# Side-chain recognition between a nanobody and a multiphosphoryl transfer protein

The target is a multiphosphoryl transfer protein from Lentisphaerota, possibly a single domain of it: MSKTTSGIFEIINERGFHARPASLFVQQACVFDSKITVRNEATGDHADGKSLMSLLMLAAARGTKLTIVAEGTDAEEALQFLGEMIAKGFDEE

The binder is a nanobody, numbered sequentially rather than by an antibody scheme, and it starts as: EVQLVESGGGLVQAGGSLRLSCVASGIILSQSRIAWYRQPPGNERDWVATILLGLTRYADSVKGRFTVSRDNAKNTLYLQMNSLEPEDTATYYCWDVKNSIWGQGTLVTVSS

The site is mostly helical. Target F81 offers a hydrophobic surface, with V31, M85 and the loop residue F32 nearby, amid the acidic E76, E77 and E84 and the polar Q28 and Q80. Initially, binder R33 in CDR1 reaches target V31 and D74, while T50, L52 and R57 in CDR2 gather around target F81. From the binder's framework, W47 lies against target E76, E77 and Q80, and D46 pairs with target K3.

Every structure here, and every rise, fall or tie in binding, is a computational estimate rather than a measurement. Each mutant is compared with its parent, the best design up to that point.

## 1. I34V and R57V

With I34V in CDR1 and R57V in CDR2, predicted binding is stronger. Binder R57 rests on target F81 and E84, but its positive charge lies near target K88. Valine keeps the contacts, adds target Q80 and removes the likely repulsion. Position 34 makes no lasting contact with either side chain.

The pose also shifts: binder L55 reaches target F81, T50 leaves it, and Y37 loses its hydrogen bond to target E77. Charge relief is a plausible explanation, though the changes are not tested separately. This mutant becomes the parent.

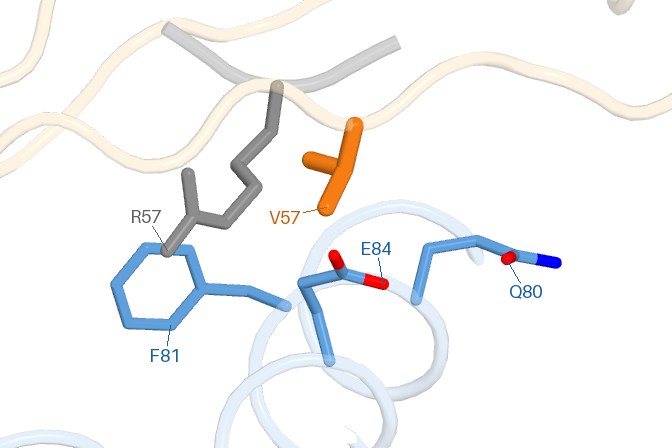
R57V beside target Q80, F81 and E84, with the old side chain gray, the new one orange and target residues blue. Here and below, any dashes link polar atoms that lie close in one sampled model; only those that persist from model to model count as bonds in the text.

## 2. L55R

Computed binding goes down with L55R in CDR2. The leucine lies across target F81 and E84. Arginine stays on F81, hydrogen-bonds to its backbone and forms a salt bridge with E84. Elsewhere, binder T50 regains F81, but R33 loses its side-chain packing with target V31 and V57 loses E84. The new polar bonds may not repay those losses and the cost of taking a charge out of water. The parent is kept.

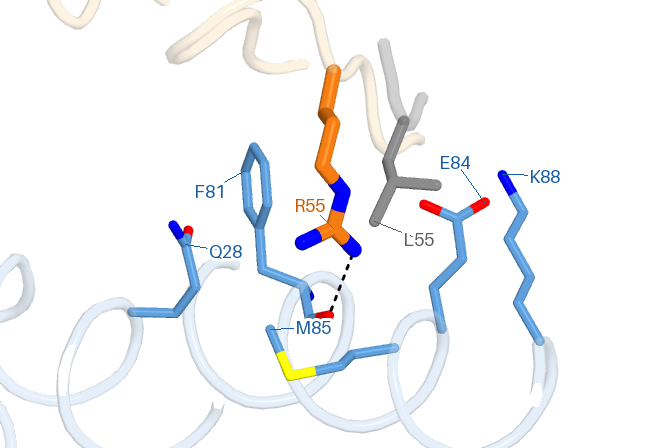
L55R with target Q28, F81, E84, M85 and K88.

## 3. L55N and Y58R

The CDR2 pair L55N and Y58R gives a much poorer predicted binder. In the parent, L55 covers target F81 and E84, while Y58 only grazes Q80. The mutant has no reliable pose from which to read contacts. A small polar amide should cover a phenyl ring less well than leucine, but the added arginine may also contribute. Neither change is retained.

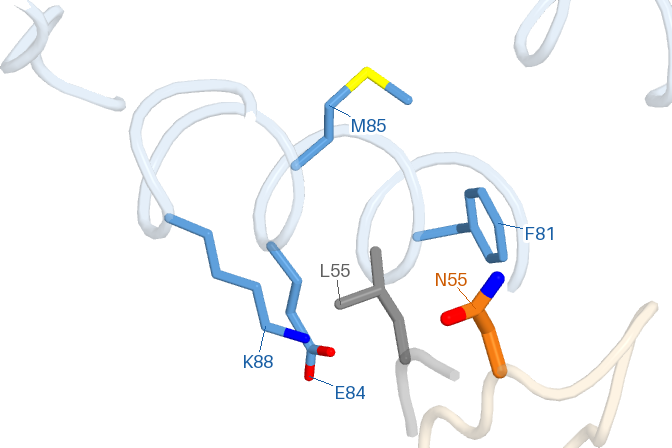
L55N with target F81, E84, M85 and K88.

## 4. R33Y and L53F

Predicted binding is far weaker when R33Y in CDR1 accompanies L53F in CDR2. The parent's R33 hydrogen-bonds to the backbone of target V31, lies against V31 and F32, and forms salt bridges with D74 and E77. Binder L53 touches target Q28. The mutant cannot be placed with confidence. Tyrosine cannot supply the salt bridges, which suggests a cause, although this pair alone cannot establish it. The parent stands.

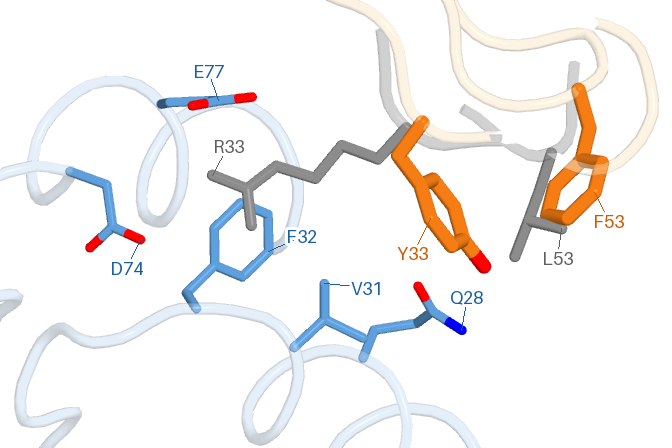
R33Y and L53F laid onto the parent's pose, with target Q28, V31, F32, D74 and E77.

## 5. L55I and V57R

Combining L55I and V57R in CDR2 reduces predicted binding. Both parent residues contact target F81 and E84, and V57 also meets Q80. The mutant's pose is uncertain. Restoring arginine may revive the repulsion with target K88, while isoleucine, branched closer to the backbone, may fit differently from leucine. Both changes are dropped.

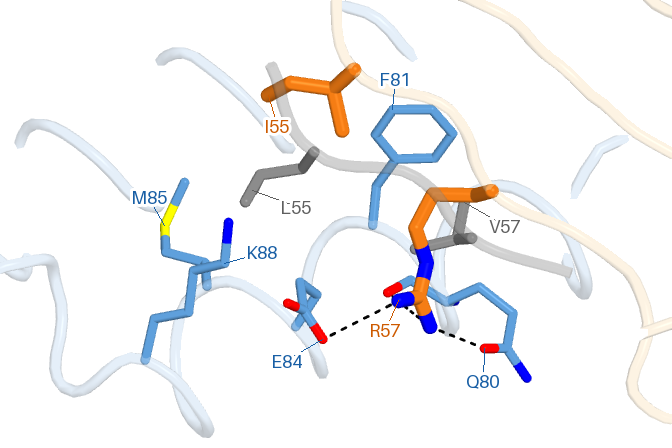
V57R and L55I with target Q80, F81, E84, M85 and K88.

## 6. R33H and L52P

R33H in CDR1 together with L52P in CDR2 sends computed binding sharply down, and no dependable pose emerges. Histidine is shorter than arginine and mostly neutral, so it is unlikely to sustain the salt bridges to target D74 and E77. Proline replaces a leucine that touches target F81 and may also distort the loop. Either could be responsible, and the parent remains.

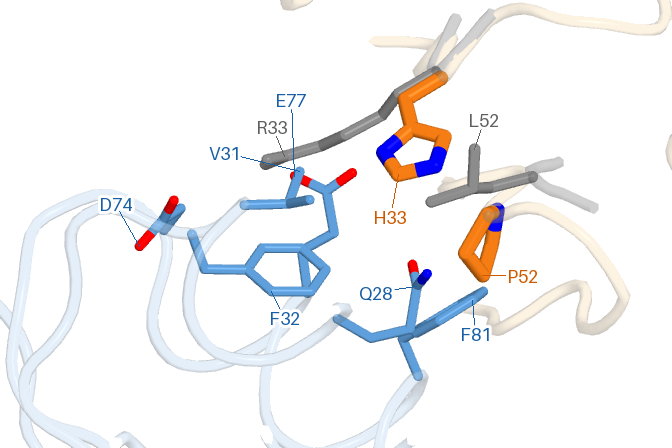
R33H and L52P laid onto the parent's pose, with target Q28, V31, F32, D74, E77 and F81.

## 7. L53E and L55V

The mutant carrying L53E and L55V, both in CDR2, is a poorer predicted binder. Glutamate only brushes target Q28, where leucine sits firmly. The shorter valine keeps target F81 but no longer reaches E84. Thinner contact at both positions probably accounts for the decline, and an extra negative charge may be unwelcome on this acidic face. Both leucines stay.

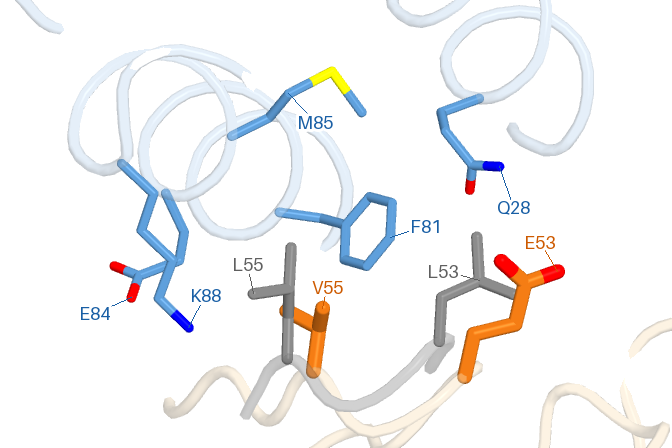
L55V and L53E with target Q28, F81, E84, M85 and K88.

## 8. T50N

T50N in CDR2 leaves predicted binding essentially unchanged. Threonine both hydrogen-bonds to target E77 and nestles against it, whereas asparagine keeps just the hydrogen bond. Binder L52 gains contact with target F32, and L53 with F81. A compact hydrogen-bond donor seems sufficient here, but with no clear gain the parent is kept.

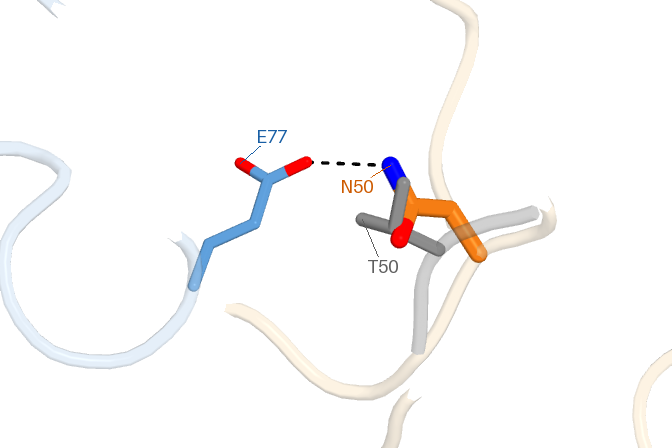
T50N beside target E77.

## 9. R33Y

On its own, R33Y in CDR1 makes predicted binding much weaker and leaves the pose unresolved. This change is therefore enough to produce a loss like that of mutant 4, without L53F. An aromatic ring apparently cannot replace a flexible, charged side chain that spans target V31 and F32 and the carboxylates of D74 and E77. Arginine stays.

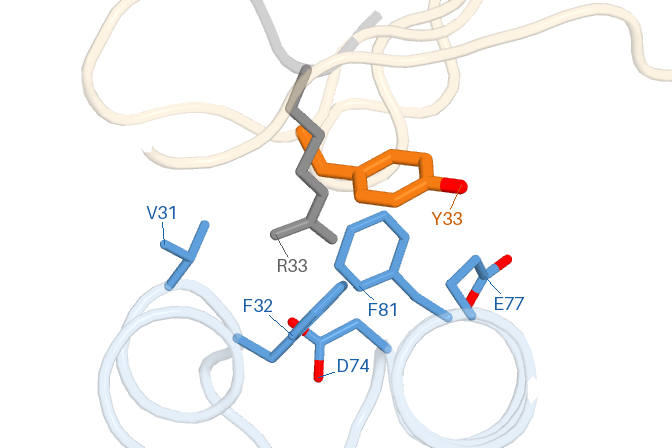
R33Y with target V31, F32, D74, E77 and F81.

## 10. L53F and L55W

With L53F and L55W in CDR2, computed binding goes down. Phenylalanine maintains leucine's contact with target Q28. Tryptophan keeps target F81 and E84 and extends to M85 and K88, while binder V57 loses E84. The bulky ring may crowd its neighbor, but the contacts do not clearly explain the loss. The pair is set aside.

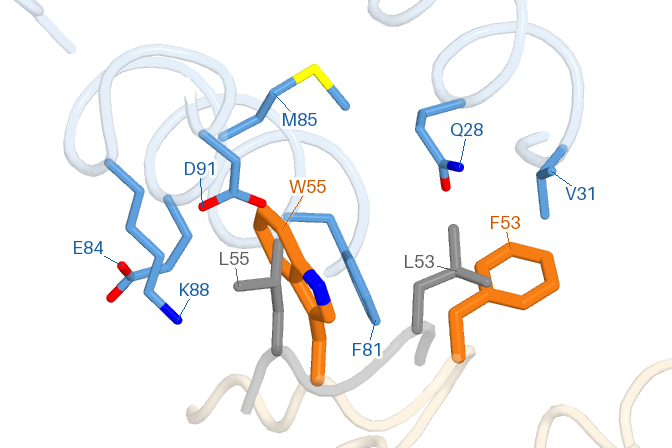
L55W and L53F with target Q28, V31, F81, E84, M85, K88 and D91.

## 11. L52Y

Predicted binding is greatly improved by L52Y in CDR2. Tyrosine, like leucine, rests against target F81, and its broader surface may fit the ring better. The contacts alone do not explain so large a gain: binder R33 actually loses its hold on target V31 and its salt bridge to D74, keeping F32 and E77. This mutant is the new parent.

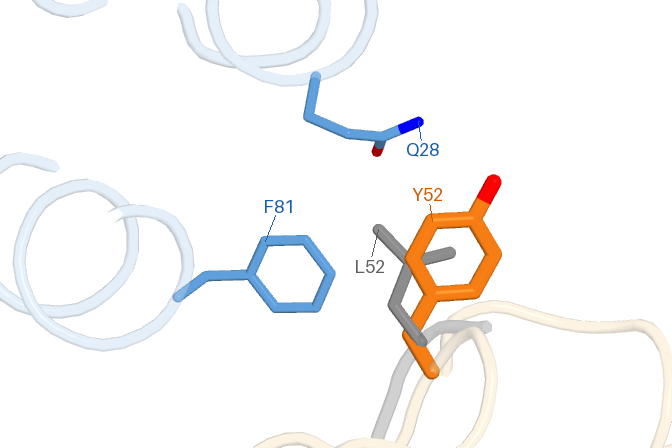
L52Y with target Q28 and F81.

## 12. R33M and T50R

R33M in CDR1 plus T50R in CDR2 yields a far poorer predicted binder, with no trustworthy pose. Both parent residues engage target E77, R33 by a salt bridge and T50 by a hydrogen bond. Methionine might still touch target F32 but has no charge. Moving the arginine to position 50 does not compensate, perhaps because it is too large there. Neither change is carried forward.

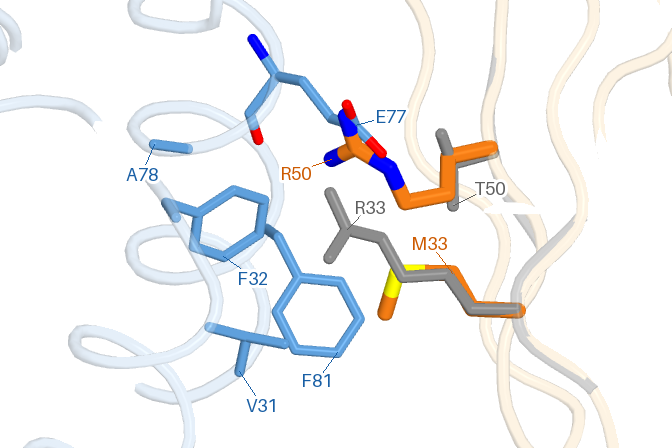
T50R and R33M laid onto the parent's pose, with target V31, F32, E77, A78 and F81.

## 13. R33K and Y52P

Computed binding falls steeply with R33K in CDR1 and Y52P in CDR2, and the pose is again uncertain. Lysine preserves the charge facing target E77 but lacks arginine's flat, hydrogen-bonding guanidinium group. Proline removes the ring that meets target F81. Since the changes come together, lysine cannot be judged by itself. The parent is retained.

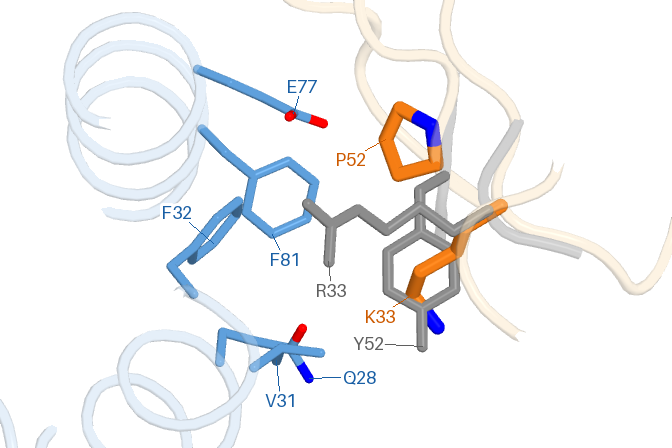
R33K and Y52P laid onto the parent's pose, with target Q28, V31, F32, E77 and F81.

## 14. T50I and A59E

For the CDR2 changes T50I and A59E, predicted binding is greatly reduced and no firm pose is found. Isoleucine lacks the hydroxyl that bonds to target E77. Glutamate puts a negative charge where alanine skims target E76. An unpartnered carboxylate and charge repulsion are both plausible causes, and both changes are discarded.

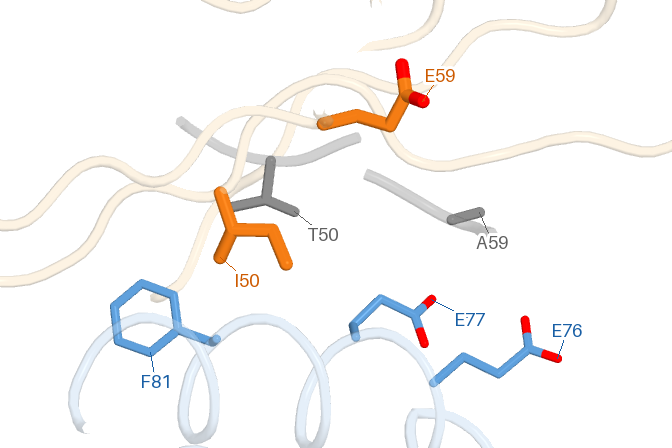
T50I and A59E with target E76, E77 and F81.

## 15. Q31S

Predicted binding is about the same after Q31S in CDR1. Neither glutamine nor serine makes a persistent contact with the target, which is consistent with the neutral result. The parent keeps its glutamine.

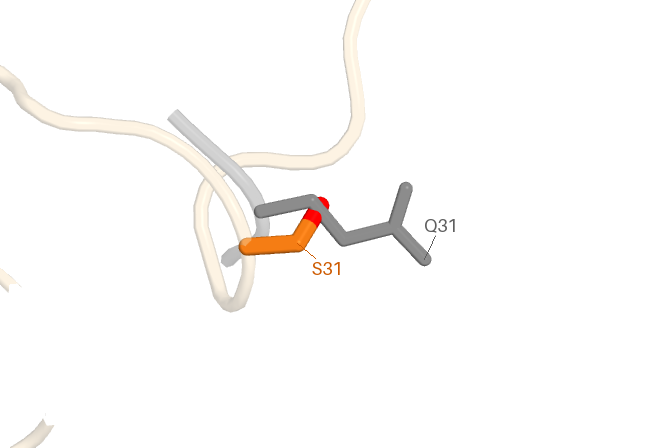
Q31S, with no target residue close enough to be drawn.

## 16. T50S and Y52R

Computed binding goes up with T50S and Y52R in CDR2. Serine gives up threonine's snug contact with target E77 but preserves the hydrogen bond. Arginine stays against target F81, as tyrosine does, and adds a hydrogen bond to Q28. Binder R33 also regains contact with target V31. Arginine's reach may let it serve both ring and amide, though the gain belongs to the pair. Both changes are kept.

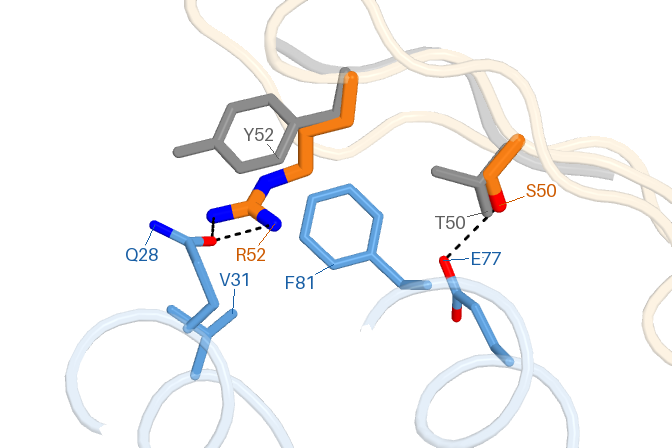
Y52R and T50S with target Q28, V31, E77 and F81.

## The final design and what the target favors

Mutant 16 is the best design overall, a far better predicted binder than the start, with a confidently modelled interface. It carries I34V, T50S, L52R and R57V: EVQLVESGGGLVQAGGSLRLSCVASGIILSQSRVAWYRQPPGNERDWVASIRLGLTVYADSVKGRFTVSRDNAKNTLYLQMNSLEPEDTATYYCWDVKNSIWGQGTLVTVSS

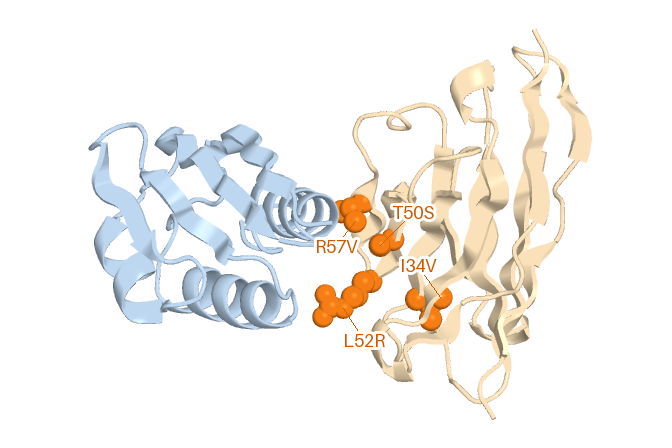
The whole final complex, with the target pale blue, the binder pale orange and side chains that differ from the start as orange spheres.

The predictions favor a binder that surrounds target F81 with CDR2 and supplies partners for target E77. Binder position 52 does best with a large side chain against F81, either tyrosine or, alongside S50, an arginine that also bonds to target Q28. Moderate-sized aliphatic residues complete the patch: L53 on target Q28 and F81, L55 on F81, E84 and M85, and V57 on Q80, F81 and E84.

Target E77 is best served by arginine at binder position 33, which also contacts target V31 and F32, and by a small hydrogen-bond donor at 50. Binder W47, lying along target E76, E77 and Q80, and D46, paired with target K3, support the final interface but are never varied.

The predictions argue most directly against tyrosine at binder position 33 and arginine at 55. Paired changes also caution against other replacements at 33, 53 and 55, isoleucine or arginine at 50, proline at 52, arginine at 57 near target K88, and glutamate at 59 near target E76. An added salt bridge or a wider footprint does not by itself ensure stronger predicted binding.